The target is thioredoxin.

Target sequence: MALQFTDSNFQDTALAGGVAVVDFWAEWCGPCRLIGPIIDELSTTYDGKAKIGKVNVDENPEVSLKYGIRSIPTVLIIKDGEVVDKQVGVTTKAALQAKIEAHL

Starting minibinder sequence: SEEEERRELIAEYRRNFPELTEEELEVFADNQEKIREHYRRRLAYGPKAGYYSFREARKDPELREIYEKMRRRLMQ

Backbone model:
């Protein structure tokens, strides 16, 4: 299962070093539901290699604002605390996996 | 521009979901604009401002079919 990133834990998880993959979503976002299962699968695949999780934008406005999220779904790849790649909109597992592999 | 962003979104989705027709891609792009506007209103006015529901969107038969095509492709 993917991690739940929050305003309170983001610094100590997604920004703690290494590679993090962050899926920004909301309950009312239909296309976000297409990405969610992919993020869950990738979290299992990269267990121990990357921290992969989700930010609910309704519950976590501070993280969402910090990264200027204006459209969902959006997936950020963060390496050592810095955004190194971004996917806006729905895409395939293979495409997201390729982006993750490029930064490991 | 917004027109360029829409065109790029449609091109990406056409590439990733070849089973969608051009009409279906336009319907999906319209829905993405509604989602962006809904999110913009929530950022400006709080989480209770404006409402777009996945359940309400699924009542649209055309949008429902689009989501099912996309889901099936993503699950393969």

All structures and binding effects described here come from computation rather than experiment.

## Variant 1: position 39

Q: In the binder's second helix, Tyr39 rests against target Trp28, Val57, Ile69 and Arg70. What does p.Tyr39Glu do?

A: The variant is predicted to bind more weakly than the start, which remains the working design. It has no reliably modelled position on the target. A charged carboxylate is probably a poor substitute for a broad ring on this largely nonpolar patch, even with Arg70 nearby.

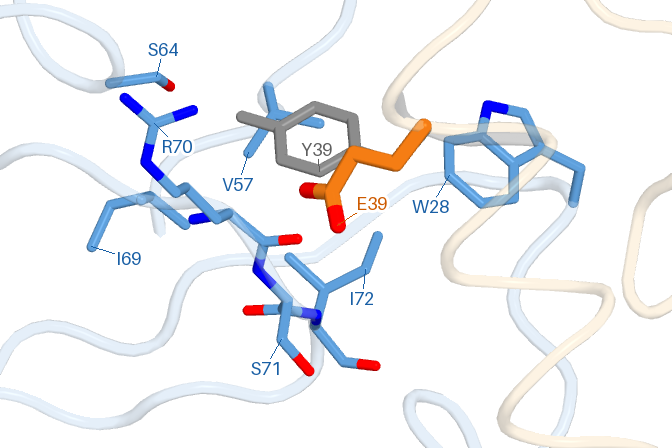
The p.Tyr39Glu variant overlaid on the earlier pose near target Trp28, Val57, Ile69 and Arg70, with the old side chain gray, the new one orange and target residues blue. Dashes in these pictures mark polar contacts in a single prediction; the discussion ignores those that don't recur across predictions.

## Variant 2: position 12

Q: Glu12, in the binder's first helix, hydrogen-bonds to target Gln87. How does the charge reversal p.Glu12Lys fare?

A: Predicted affinity decreases sharply, and Glu12 stays. The new contacts are uncertain, but lysine's side chain cannot accept a hydrogen bond as glutamate's can, so the link to this target strand may be lost.

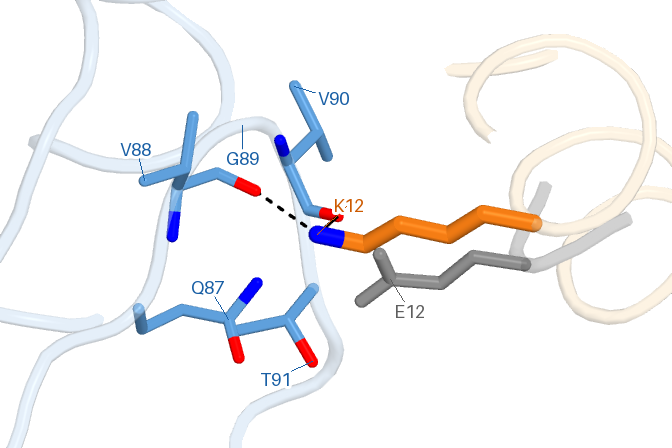
The p.Glu12Lys substitution beside target Gln87, Val88 and Gly89.

## Variant 3: position 54

Q: Phe54, in the binder's third helix, touches target Gly30 and Arg33. What comes of adding a hydroxyl through p.Phe54Tyr?

A: Predicted binding is essentially unchanged, so the working design keeps phenylalanine. Tyr54 retains those neighbours and also meets target Trp28, with which it forms a hydrogen bond between backbones. The shared ring presumably does similar work, and the added contacts bring no evident benefit.

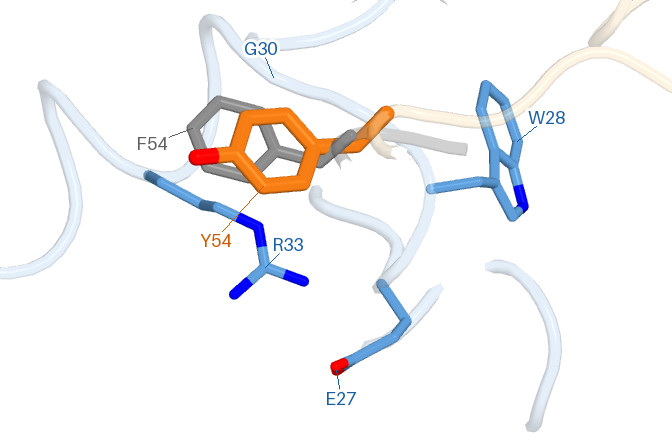
The p.Phe54Tyr substitution with target Glu27, Trp28, Gly30 and Arg33.

## Variant 4: positions 17 and 67

Q: The binder's loop residue Phe17 lies against target Val90, while Tyr67 in its fourth helix covers target Gly30 and Pro31. What happens with p.Phe17Leu and p.Tyr67Phe together?

A: The pair is predicted to diminish binding greatly, and neither is kept. No dependable complex emerges. Losing the ring at 17 or the hydroxyl at 67 could be responsible, and this variant alone cannot separate them.

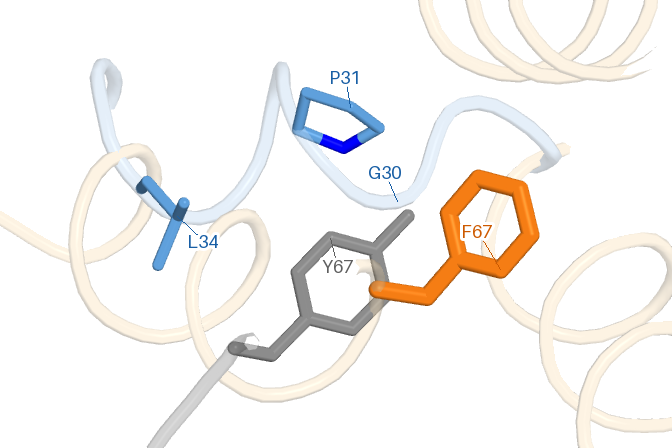
The p.Tyr67Phe substitution, superimposed on the earlier pose, near target Gly30, Pro31 and Leu34.

## Variant 5: positions 13 and 35

Q: Tyr13, in the binder's first helix, lies over target Gly89 and Val90 and hydrogen-bonds to the Val90 backbone. Ile35, in its second helix, touches target Pro31. What follows from p.Tyr13Lys with p.Ile35Val?

A: This variant is predicted to bind far more weakly and is set aside. Its placement is unclear. Lysine gives up the ring and hydroxyl, and valine shortens a nonpolar side chain, so either could loosen the fit.

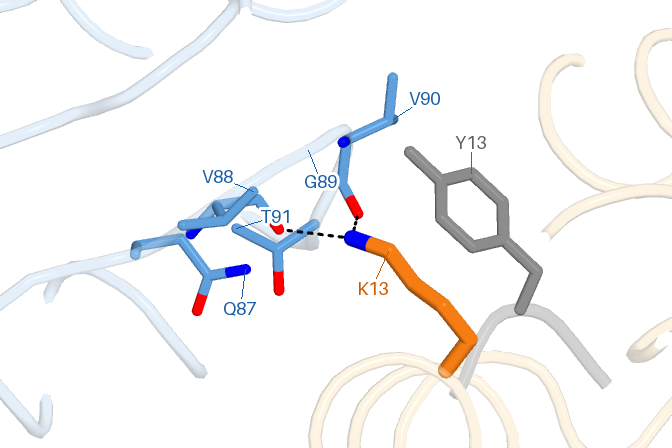
The p.Tyr13Lys substitution alongside target Gly89 and Val90.

## Variant 6: position 28

Q: Phe28, in the binder's second helix, sits against target Pro31. What is the effect of p.Phe28Tyr?

A: Predicted affinity decreases, so Phe28 remains. Tyr28 still meets Pro31, and binder Tyr39 gains contact with target Ser71, so the contacts do not explain the loss. One possibility is the cost of drawing a hydroxyl out of water into nonpolar surroundings.

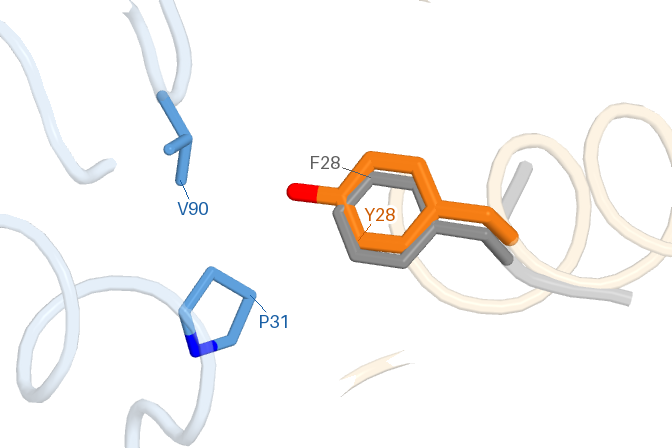
The p.Phe28Tyr substitution near target Pro31 and Val90.

## Variant 7: position 16

Q: Asn16, in the binder's first helix, touches target Thr92. How does p.Asn16Phe compare?

A: It is predicted to diminish binding and is not adopted. The bound arrangement is too uncertain to interpret. Phenylalanine has no polar group, which may suit the neighbouring threonine's hydroxyl poorly.

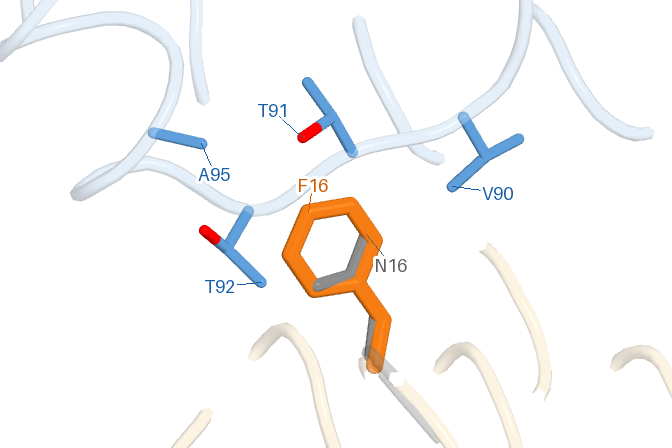
The p.Asn16Phe substitution by target Thr91, Thr92 and Ala95.

## Variant 8: position 17

Q: What does p.Phe17Leu do alone, at the binder loop position that contacts target Val90?

A: Predicted affinity decreases steeply, and the working design retains Phe17. No trustworthy pose is available, but leucine probably lacks the reach and flat face needed to cover Val90. This substitution could account for the loss in variant 4, although the separate effect of p.Tyr67Phe remains unknown.

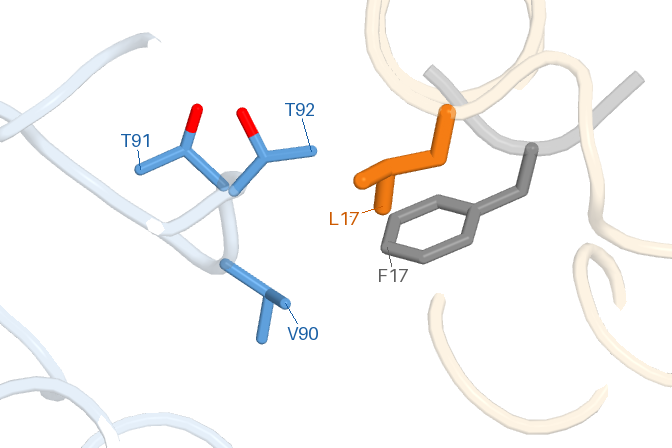
The p.Phe17Leu substitution next to target Val90, Thr91 and Thr92.

## Variant 9: position 54

Q: The ring of binder Phe54 meets target Gly30 and Arg33. What if p.Phe54Leu puts a branched side chain there?

A: The variant is predicted to bind more weakly and is dropped. Its contacts cannot be assigned reliably. Leucine may sacrifice the ring's favorable interaction with arginine while offering no polar interaction in return.

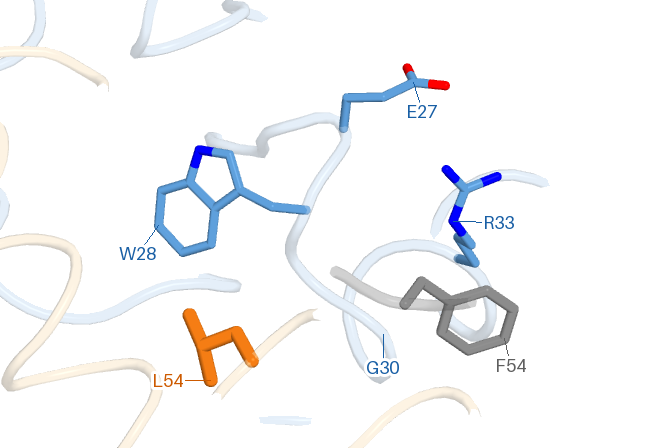
The p.Phe54Leu variant placed on the earlier pose, with target Trp28, Gly30 and Arg33.

## Variant 10: position 49

Q: Ala49 lies in a binder loop and makes no consistent contact with the target. Does p.Ala49Asp matter?

A: It is predicted to diminish binding, so alanine stays. The modelled complex is uncertain, and direct contacts offer no explanation. Aspartate might alter the loop's preferred shape and thereby the alignment of the adjoining helices.

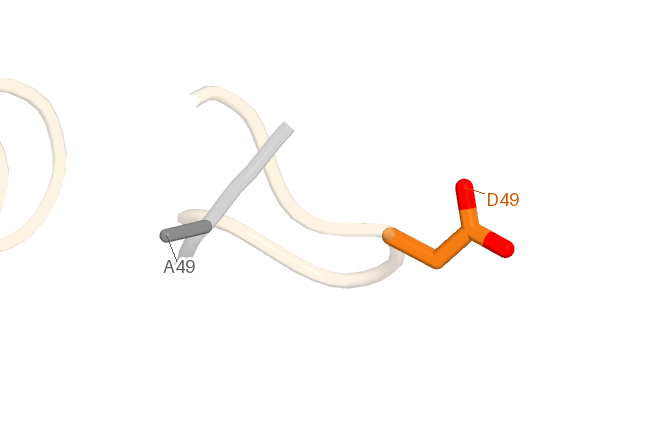
The p.Ala49Asp variant overlaid on the earlier pose, with no target residue near enough to show.

## Variant 11: position 54

Q: How does p.Phe54Asp fare, placing a small acid where binder Phe54 touches target Gly30 and Arg33?

A: The variant is predicted to bind more tightly and becomes the working design. Asp54 forms a salt bridge with target Arg33, hydrogen-bonds to the Gly30 backbone and nestles against Trp28. Matching the local charge and backbone polarity appears more useful here than supplying either an aromatic ring or leucine's nonpolar bulk.

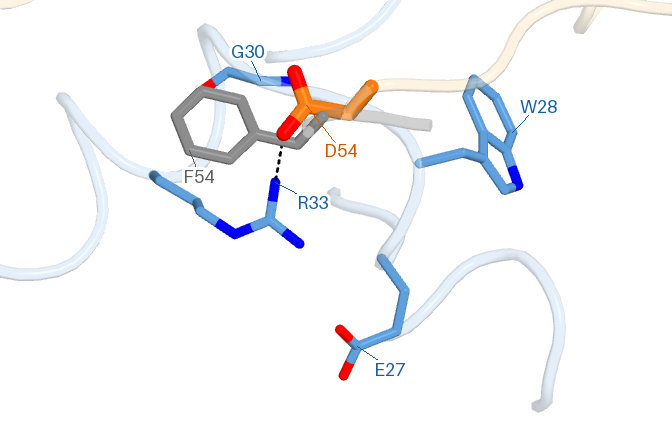
The p.Phe54Asp substitution among target Trp28, Gly30 and Arg33.

## Variant 12: positions 13 and 38

Q: Binder Tyr13 touches target Val90 and hydrogen-bonds to its backbone, while His38, in the binder's second helix, leans on target Trp28. What results from p.Tyr13Val plus p.His38Tyr?

A: Predicted affinity decreases, and neither substitution is carried forward. Val13 has no lasting target contact, whereas Tyr38 still meets Trp28. Elsewhere, binder Tyr39 reaches target Ser71, and binder Asp54 trades its packing against Trp28 for a hydrogen bond between backbones. Losing Tyr13's hold on Val90 is a plausible cause, though it is not tested alone.

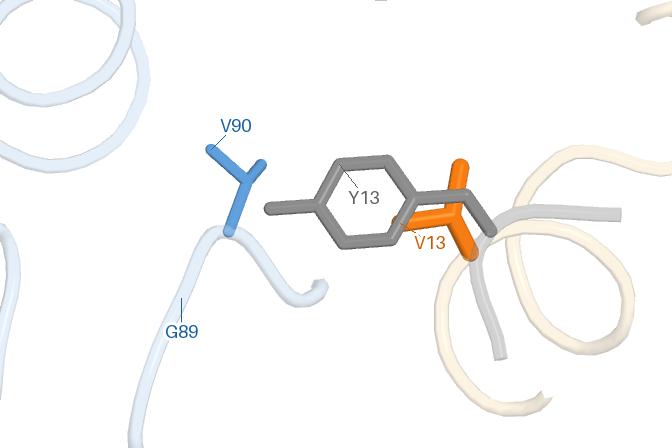
The p.Tyr13Val substitution beside target Gly89 and Val90.

## Variant 13: position 74

Q: Leu74, in the binder's fourth helix, contacts target Leu34, Ile38 and Thr92. What does shortening it with p.Leu74Val do?

A: It is predicted to boost binding, and Val74 joins Asp54 in the working design. Valine gives up leucine's packing, but its backbone hydrogen-bonds to that of target Lys93. Binder Phe17 gains target Thr91 and Thr92, and binder Phe28 gains target Val90, while Asp54 slips off target Trp28. The smaller side chain may let the binder settle closer to the target loop around Val90.

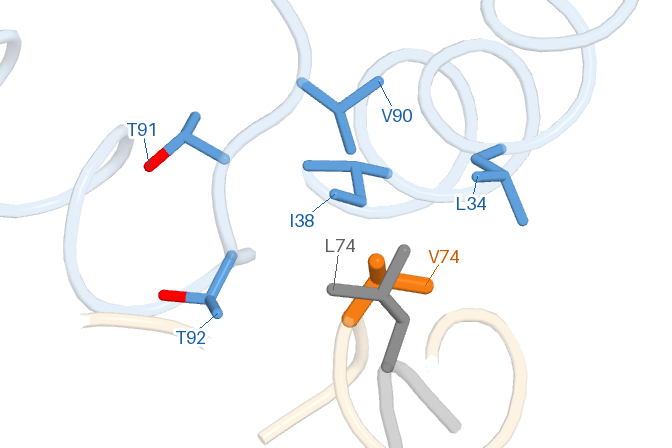
The p.Leu74Val substitution near target Leu34, Ile38 and Thr92.

## Variant 14: positions 31 and 32

Q: In the binder's second helix, Asn31 only grazes target Pro31, and Gln32 hydrogen-bonds to the backbone of target Ile72. What happens with p.Asn31His and p.Gln32Met?

A: Predicted affinity increases, and both enter the working design. His31 remains at the fringe of target Pro31, while Met32 lies against that proline in place of the Ile72 bond. Binder Tyr52 and Asp54 gain contact with target Trp28, and binder Tyr39 with target Ser71. Binder Arg36 is no longer close to the similarly charged target Arg70, although binder Arg73 loses target Thr92. Better nonpolar coverage and less repulsion may explain the gain, but neither substitution can be credited alone.

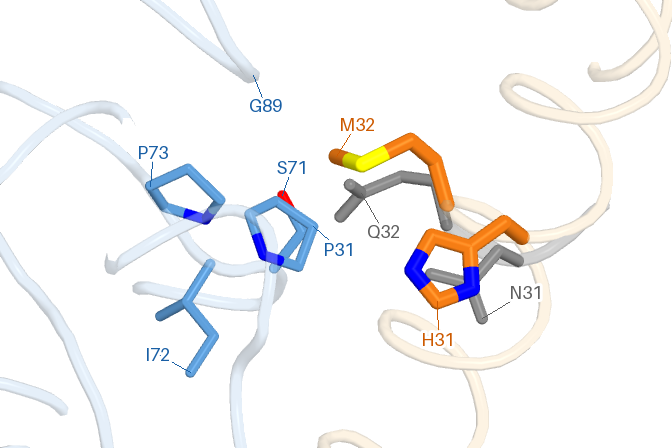
The p.Gln32Met and p.Asn31His substitutions with target Pro31, Ser71, Ile72 and Pro73.

## Variant 15: position 16

Q: Binder Asn16 now hydrogen-bonds to target Thr91 as well as touching Thr92. What is the effect of p.Asn16Tyr?

A: Predicted affinity holds about level, and Asn16 stays. Tyr16 loses the hydrogen bond but spreads across target Thr91, Thr92 and Ala95, perhaps an even exchange. Since phenylalanine fares worse on the starting design, a polar group may matter more than size here, though the two rings are tested in different backgrounds.

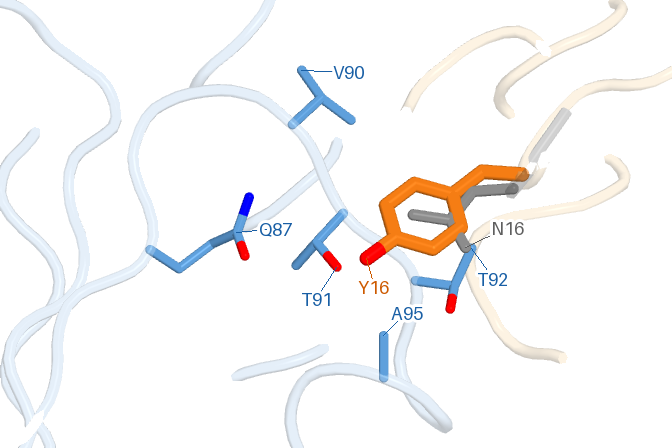
The p.Asn16Tyr substitution alongside target Thr91, Thr92 and Ala95.

## Variant 16: positions 17 and 38

Q: Binder Phe17 contacts target Val90 and Thr92, and binder His38 contacts target Trp28. How do the larger rings of p.Phe17Trp and p.His38Trp fare?

A: The variant is predicted to bind more weakly, leaving the working design unchanged. Both tryptophans keep the old partners, and Trp17 adds target Thr91. Binder His31, Tyr39 and Val74 gain packing with target Pro31, Ile72 and Leu34, respectively. However, binder Asn16 loses its bond to Thr91, and binder Asp54 leaves Trp28. Extra bulk may displace useful neighbours, though which ring is responsible is unresolved.

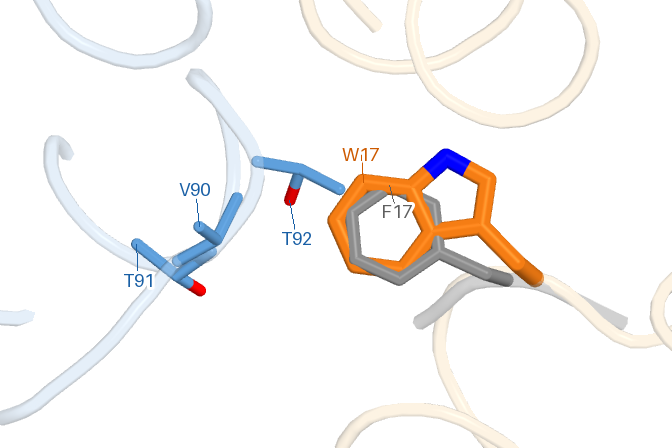
The p.Phe17Trp substitution by target Val90, Thr91 and Thr92.

## The final design

The best design overall is variant 14, which carries p.Asn31His, p.Gln32Met, p.Phe54Asp and p.Leu74Val. It is predicted to bind far more tightly than the start, and its interface is modelled with confidence.

Final sequence: SEEEERRELIAEYRRNFPELTEEELEVFADHMEKIREHYRRRLAYGPKAGYYSDREARKDPELREIYEKMRRRVMQ

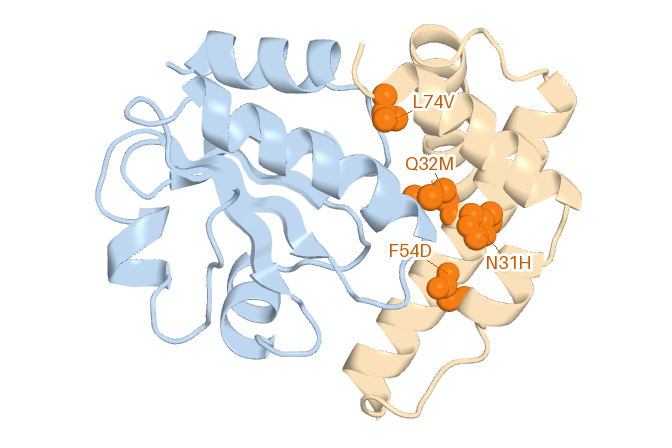
The whole final complex, with thioredoxin pale blue, the binder pale orange and side chains that differ from the start as orange spheres.

## What thioredoxin wants from a binder

The predictions favor nonpolar coverage of target Trp28, Pro31 and Val90. On the binder, this means aromatic Tyr39 on the Trp28 patch, Tyr13 and Phe17 against Val90, and Phe28, Met32 and Ile35 around Pro31, with Met32 supported only in combination with His31. At binder position 74, valine is preferred to leucine, possibly because it lets other residues fit better.

They also favor polar groups with specific partners: binder Asp54 with target Arg33, and binder Glu12 with target Gln87. Binder Arg42 pairs with target Asp58 in the model, though no variant tests it. Binder position 16 accommodates asparagine or tyrosine beside the target's threonines.

The predictions argue against an acid at binder position 39 or 49, lysine at 12, phenylalanine at 16, leucine at 17 or 54, and an added hydroxyl at 28. Replacing Tyr13 or enlarging positions 17 and 38 also looks unfavorable, on the evidence of paired substitutions only. Extra contacts alone do not ensure tighter predicted binding, which seems to depend more on each side chain matching the shape and polarity of the surface it meets.